# Designing a minibinder against a Curtobacterium UPF0102 protein

The target, UPF0102 protein EDF64_104345 from Curtobacterium, has this sequence: MEQTPLRNGSLGRFGEDRAAEWLEERGFRLVERNWRCARGEVDIIAWHSCTLVFIEVKTRSGISTGHPFEAITASKMSRLRRLVPAWFDDHPEVSARAVRIDAVAVHVDGDRVVVEHLEGVR

The 66-residue minibinder starts as: MKEEDVEVFISPKNDDILRIMFMPGNSFKIKFKNVKKSELTKEELKKKVKEGIKEFIKEIEEEEKQ

Folding the sequences together gives this model.
């Protein structure tokens, strides 16, 4: 029985679920997923030790010929950095001495899933 | 670190308290400082922000010496 290819919306959700599981196995404690504000959104926010980490998840399907993290630009990183204080505005009870922005790439090829994680993107 | 390299964000924590966040543009350190809105003029808030920036820079520089 052939598996039906994932649709765009469900592919992104599937990849985010896989990223969340992968991060939890690596000691991340998830705080929030799919947080949105007027300036944008963050896919996963999680503690890794004493660092609060803001995580972007990219999901790809089929045969990939590109590098997983090539699409992260200076302008996107600038936007992501501005989302950090916005998240704290929304969570006045939370404090941290360190924050980090990470990227996770999830590659889905049939029933195979490969996760790549880049800590501390700038 | 120069004072102009520190980004400052001010937001309400509750009806009486503002939370001031200090983030350097080139690292992942962060500092929070709470001030009472009812006790401050606009000029006094500016002064607290300037003081907060200086304190934050000192803290970062002291950590780098350890």
């Amino acid at each position: 029985m052939e598996q039906t290819p994932l649709r765009n919306g469900s592919l992104g959700r599937f990849g985010e679920d896989r990223a969340a599981e992968w991060l939890e196995e690596r000691g991340f404690r998830l705080v929030e997923r799919n947080w949105r504000c007027a300036r944008g959104e963050v896919d996963i926010i999680a503690w890794h030790s004493c660092t609060l980490v803001f995580i972007e998840v990219k999901t790809r399907s089929g045969i990939s010929t590109g590098h997983p993290f090539e699409a992260i630009t200076a302008s996107k990183m600038s936007r992501l950095r501005r989302l950090v204080p916005a998240w704290f505005d929304d969570h006045p009870e939370v404090s941290a001495r360190a924050v980090r922005i990470d990227a996770v790439a999830v590659h889905v090829d049939g029933d195979r899933v490969v996760v790549e994680h880049l800590e501390g993107v700038r | 670190m120069k004072e102009e390299d520190v980004e400052v964000f001010i937001s309400p924590k509750n009806d009486d308290i503002l939370r001031i966040m200090f983030m350097p543009g080139n690292s992942f350190k962060i500092k929070f400082k709470n001030v009472k809105k009812s006790e401050l003029t606009k000029e006094e808030l500016k002064k607290k922000v300037k003081e907060g920036i200086k304190e934050f820079i000192k803290e970062i520089e002291e950590e780098e010496k350890q």

The target site includes helical residues Arg81, Val84, Pro85, Phe88 and Asp89, a loop from His91 to Arg97, strand residues Ala98 to Arg100, and the terminal Arg122. The binder meets it with three strands and a loop. Every structure and outcome here is a computed prediction, untested by experiment.

Each variant is compared with the parent, the best design up to that point.

## F9L and S11T

What happens when the binder's first strand receives both F9L and S11T?

The variant is predicted to bind worse. In the parent, Phe9 rests on target Pro85 and Ser11 hydrogen-bonds to target Asp89. The variant cannot be placed reliably, so its contacts are unknown and neither change can be singled out. The starting design remains the parent.

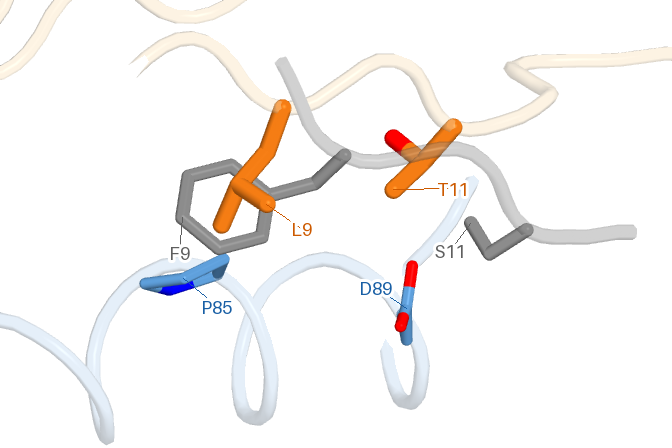
F9L and S11T by target Pro85 and Asp89, with old side chains in gray, new ones in orange and target residues in blue. These views use one predicted model apiece and draw its polar contacts as dashes; the text goes by what most predictions agree on, which may be fewer bonds.

## F28I and F32Y

How does the binder fare with F28I in its loop and F32Y in its third strand?

Predicted affinity decreases. Phe28 lies against target Val99 and Arg100 and pairs its backbone with Val99, while Phe32 touches target Phe88. The changes add a branched side chain and a hydroxyl, but with no dependable model of the complex, the cause stays open. Both are dropped.

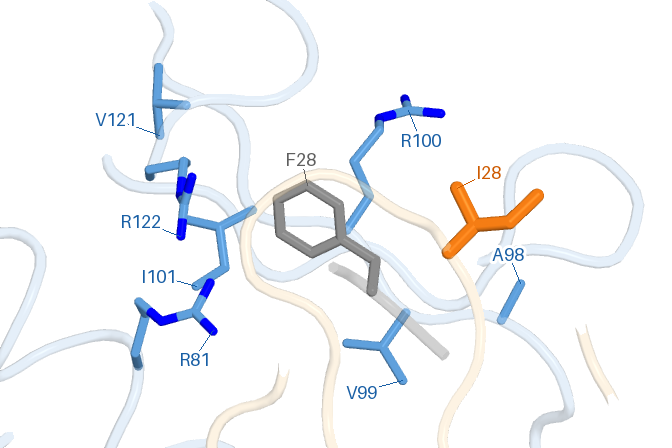
F28I among target residues including Arg81, Val99, Arg100 and Arg122.

## P24D and K29S

What follows from P24D, in the second strand, together with K29S in the loop?

This pair underperforms in silico and is set aside. The backbone of Pro24 hydrogen-bonds to target Arg81, and Lys29 only grazes target Arg97. The variant's position on the target is uncertain, and the old contacts do not explain the loss.

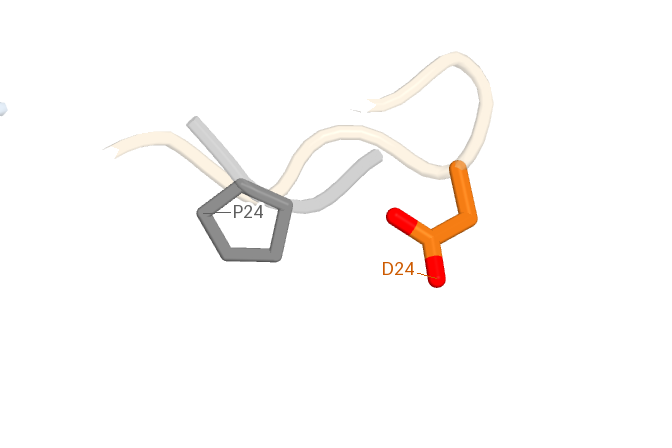
P24D, with the variant overlaid on the parent's pose and no target residue near enough to draw.

## F28D

What does F28D, an acid in place of an aromatic ring, do in the binder's loop?

It is predicted to boost binding greatly. Asp28 keeps the backbone hydrogen bond with target Val99 but gives up the ring's packing on Val99 and Arg100. Meanwhile, binder Ile30 gains contact with target Ala96 and Ala98.

A smaller residue may let the loop settle closer, and a negative charge may suit this arginine-rich area, although no salt bridge is seen. This variant becomes the parent.

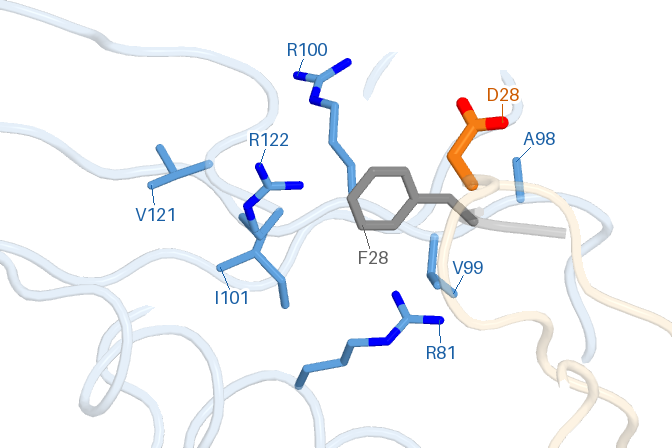
F28D with the surrounding target residues, including Arg81, Ala98, Val99 and Arg100.

## R19I

How does R19I, in the second strand, affect the design?

The variant is predicted to bind much worse. Arg19 lies against target Pro92 and hydrogen-bonds to the target backbone at Phe88, His91, Pro92 and Val94. Isoleucine's side chain can donate no such bonds, which probably explains why no convincing complex emerges. Arg19 stays.

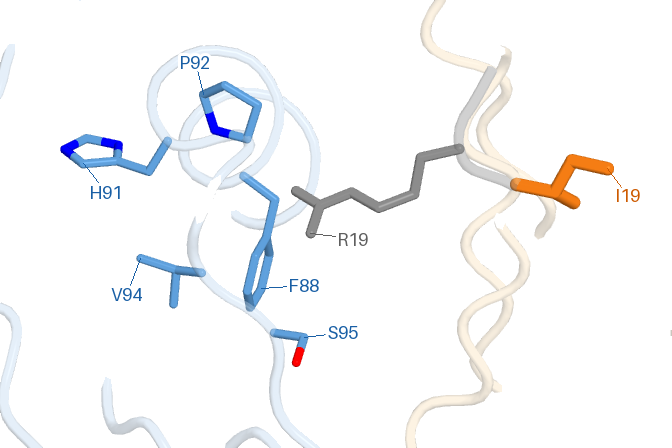
R19I overlaid on the parent's pose, near target Phe88, His91, Pro92, Val94 and Ser95.

## S27Y

What is the effect of placing a large ring in the loop through S27Y?

Predicted affinity falls sharply. Serine and tyrosine alike only brush target Arg81, but elsewhere binder Met23 loses contact with Arg81 and Ile30 with target Ala98. The bulky ring may shift the loop and disturb its neighbors' packing. Ser27 is retained.

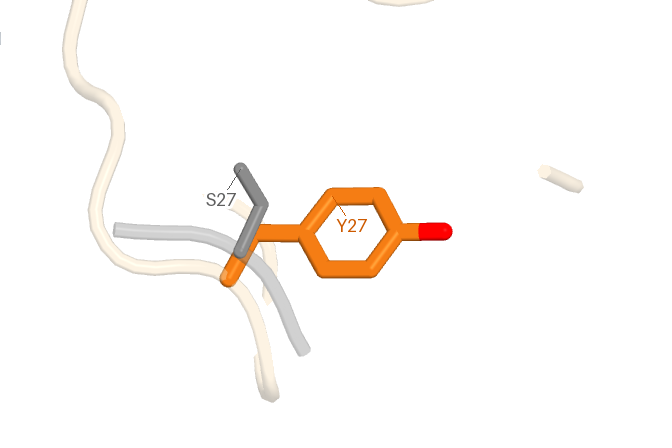
S27Y, with no target residue close enough to be shown.

## K13A and M21I

What comes of combining K13A in the first strand with M21I in the second?

The combination underperforms badly in silico and is discarded. Lys13 hydrogen-bonds to the backbone of target Pro92, which Ala13 hardly reaches. Met21 touches target Pro85 and Phe88, whereas Ile21 keeps only Pro85. Binder Phe32 gains contact with target Ala96, but either the missing lysine or isoleucine's branching near the backbone could outweigh that.

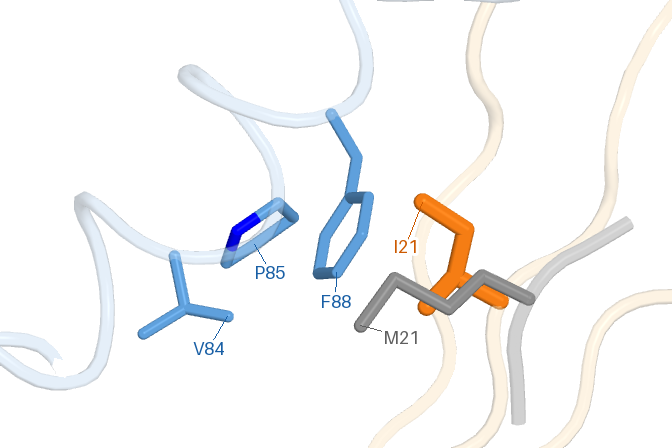
M21I beside target Val84, Pro85 and Phe88.

## F9L

How does the current parent respond to F9L alone?

The change is predicted to diminish binding severely, and it leaves no trustworthy pose. Phe9 packs on target Pro85, and aromatic faces stack well against proline rings. Leucine is hydrophobic too, but lacks the flat surface this spot seems to need. Phe9 stays.

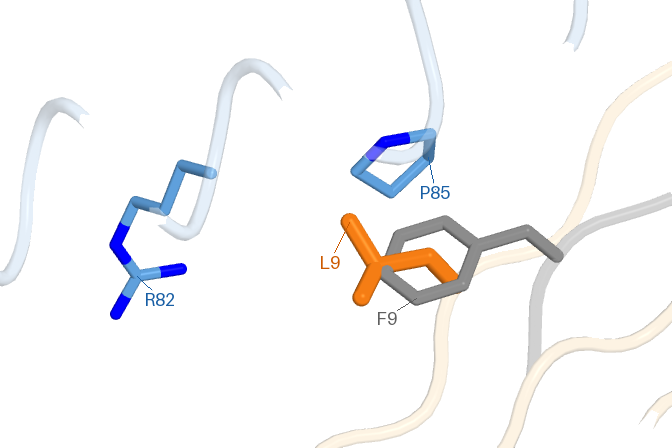
F9L next to target Arg82 and Pro85.

## I30W

What happens when I30W enlarges a side chain in the binder's loop?

The variant is predicted to bind far worse. Ile30 nestles among target Phe88, Ala96, Arg97, Ala98 and Val99, and its backbone pairs with Arg97. Tryptophan is probably too large for that space, although the variant's placement is too uncertain to show this. The parent stands.

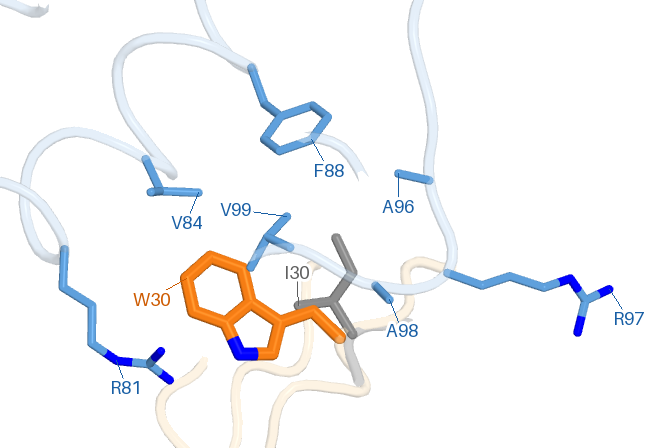
I30W overlaid on the parent's pose, among target residues including Phe88 and Ala96 to Val99.

## D28F and E51K

What results from D28F in the loop plus E51K in the binder's helix?

Predicted affinity decreases steeply, and neither change is kept. Asp28 pairs its backbone with target Val99, Glu51 has no lasting target contact, and the variant finds no reliable pose. The result agrees with the earlier advantage of aspartate over phenylalanine, though the charge reversal at 51 may contribute.

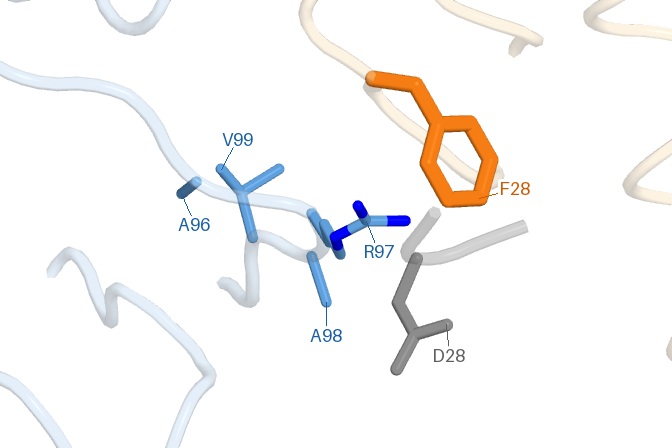
D28F overlaid on the parent's pose, beside target Ala96, Arg97, Ala98 and Val99.

## M21L and G25K

How do M21L in the second strand and G25K in the loop perform together?

The variant outperforms the parent in silico and replaces it. Leu21 keeps methionine's contact with target Pro85 but loses that with Phe88. Where Gly25 only skimmed target Arg81, Lys25 forms a hydrogen bond from its backbone to target Arg122. This comparison alone cannot divide the credit.

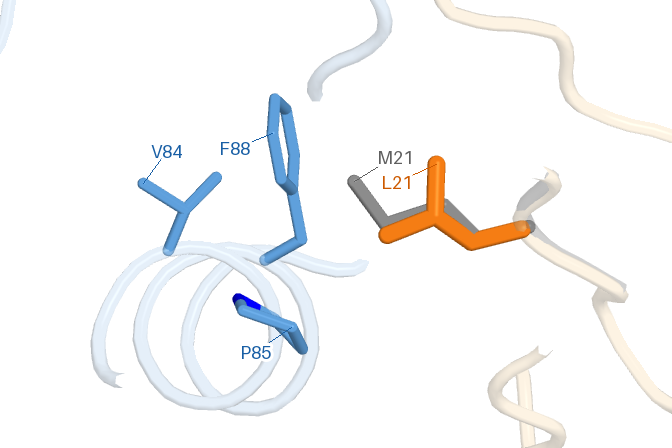
M21L facing target Val84, Pro85 and Phe88.

## K25N and S27T

What do the two loop changes K25N and S27T bring?

Predicted affinity is essentially unchanged, so the parent stays. Asn25 lacks the bond to target Arg122 and only grazes it and Arg81. Thr27, like serine, makes just slight contact, while binder Asp28 gains packing on target Arg100. The Arg122 bond therefore seems dispensable, or is offset here, and threonine appears small enough for position 27.

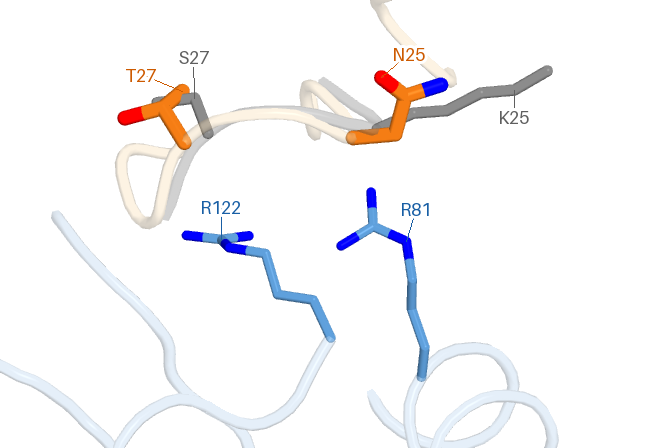
K25N and S27T near target Arg81 and Arg122.

## L21M

What happens if L21M restores methionine while Lys25 remains?

The variant is predicted to bind about as well as the parent. Met21 touches target Pro85, as leucine does, and regains Phe88 without evident benefit. Since the two residues are interchangeable here, the earlier improvement probably came from G25K. Leu21 is carried forward.

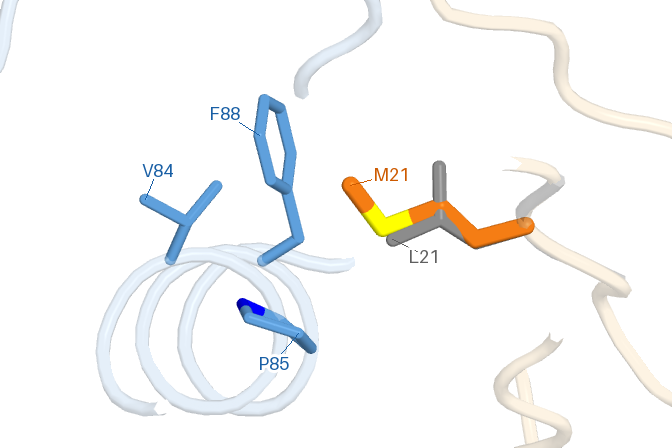
L21M alongside target Val84, Pro85 and Phe88.

## R19W and F32M

How does the design fare with R19W in the second strand and F32M in the third?

It underperforms by a wide margin in silico. Trp19 packs on target Pro85, Phe88 and Asp89 but makes none of arginine's hydrogen bonds, and binder Lys13 loses its bond to target Pro92. Met32 keeps target Phe88 and Ala96, loses Ser95 and adds a backbone bond with Arg97. The lost polar contacts are a plausible cause, though the changes are not separated here. Both are rejected.

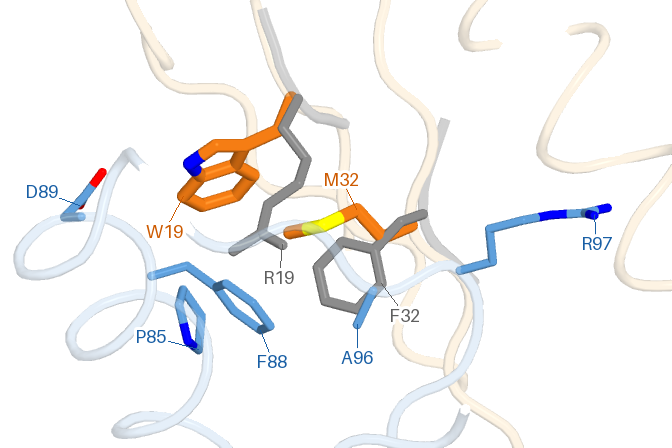
R19W and F32M near target Pro85, Phe88, Asp89, Ala96 and Arg97, with the old binder overlaid on the new pose.

## E7T and P24A

What is the effect of E7T in the first strand with P24A in the second?

In silico, the variant performs much like the parent, which is retained. Neither glutamate nor threonine at 7 touches the target consistently. Ala24 preserves the hydrogen bond to target Arg81, which comes from the binder's backbone and so need not depend on proline's ring.

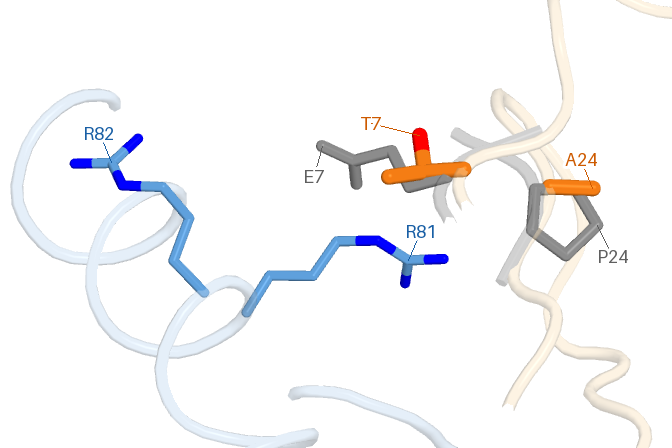
P24A and E7T, shown with target Arg81 and Arg82.

## F9Y and I30V

What follows from F9Y in the first strand and I30V in the loop?

Predicted affinity holds roughly level, and the parent is kept. Tyr9 packs on target Pro85 as phenylalanine does, consistent with a preference for an aromatic ring. Val30 loses target Phe88 and Ala96 but retains packing on Arg97, Ala98 and Val99 and the backbone bond with Arg97. Binder Lys13 trades its hydrogen bond to target Pro92 for packing, so that bond appears nonessential.

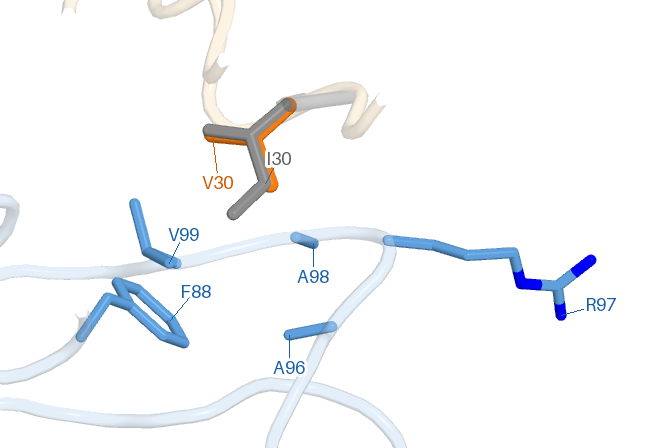
I30V among target Phe88, Ala96, Arg97, Ala98 and Val99.

## R19W

What does R19W do when Phe32 is left in place?

It is predicted to diminish binding greatly. Trp19 touches only target Phe88, replacing arginine's whole hydrogen-bond network. Binder Lys13 loses its bond to target Pro92 and Phe32 loses target Ser95, although Asp28 gains Arg100. With both isoleucine and tryptophan faring poorly, hydrophobic contact seems no substitute for arginine's bonds. Arg19 remains.

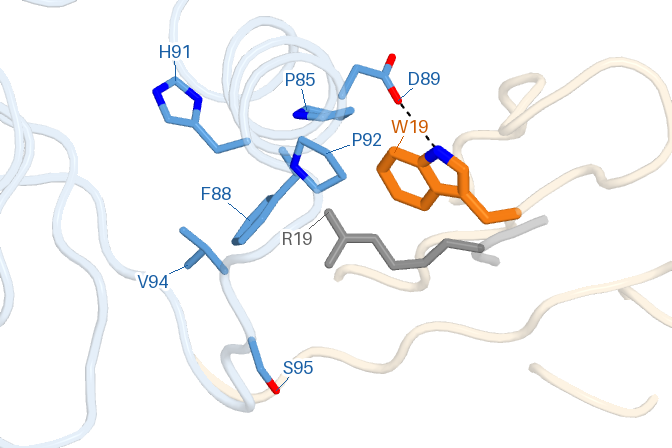
R19W with target residues including Phe88, His91, Pro92 and Val94.

## I30F

How does I30F affect the binder's loop?

The variant is predicted to bind much worse and is not adopted. Phe30 touches target Val84 and Val99, but loses isoleucine's other packing and the backbone bond with Arg97. Binder Arg19 gains packing on target Phe88 while losing its bond to His91 and packing on Pro92, and Phe32 loses target Ser95. As with tryptophan, the ring seems too bulky to let the loop lie against the target.

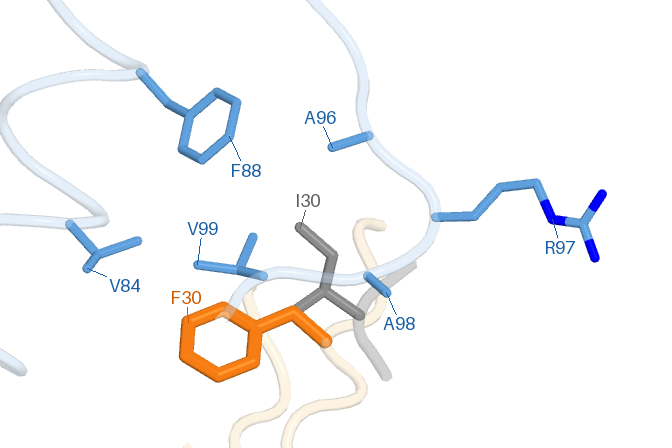
I30F near target Val84, Phe88 and Ala96 to Val99.

## The best design and what the target favors

The best design carries M21L, G25K and F28D, and is predicted to bind far better than the starting one, with a confidently modelled interface. Its sequence is: MKEEDVEVFISPKNDDILRILFMPKNSDKIKFKNVKKSELTKEELKKKVKEGIKEFIKEIEEEEKQ

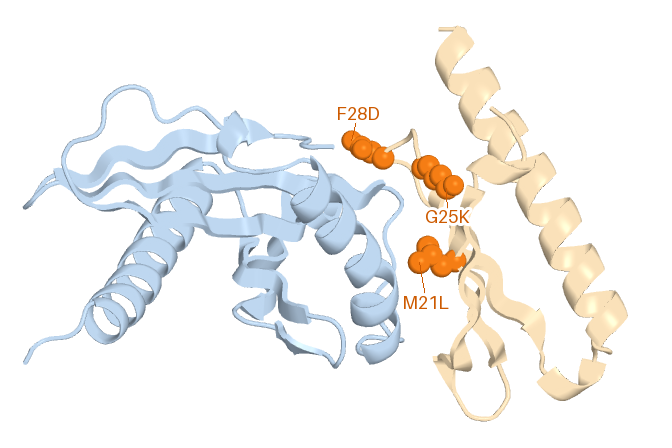
The final complex, with the target in pale blue, the binder in pale orange and the side chains that differ from the start as orange spheres.

The predictions favor arginine at binder position 19, bonding to the target backbone from Phe88 to Val94. They favor an aromatic ring at 9 against target Pro85, and a compact branched residue, isoleucine or valine, at 30 against target Arg97 to Val99. At 28, where the backbone pairs with target Val99, aspartate is much preferred to phenylalanine.

Position 21 accepts leucine or methionine over target Pro85, and 24 accepts proline or alanine. Lysine appears better than glycine at 25, with asparagine also tolerated. Binder Ser11, Lys13, Met23 and Phe32 complete the interface, but none is changed alone, so their individual importance is unsettled.

The changes to avoid, by these predictions, are hydrophobic replacements for Arg19, leucine at 9, and bulky rings at loop positions 27, 28 and 30.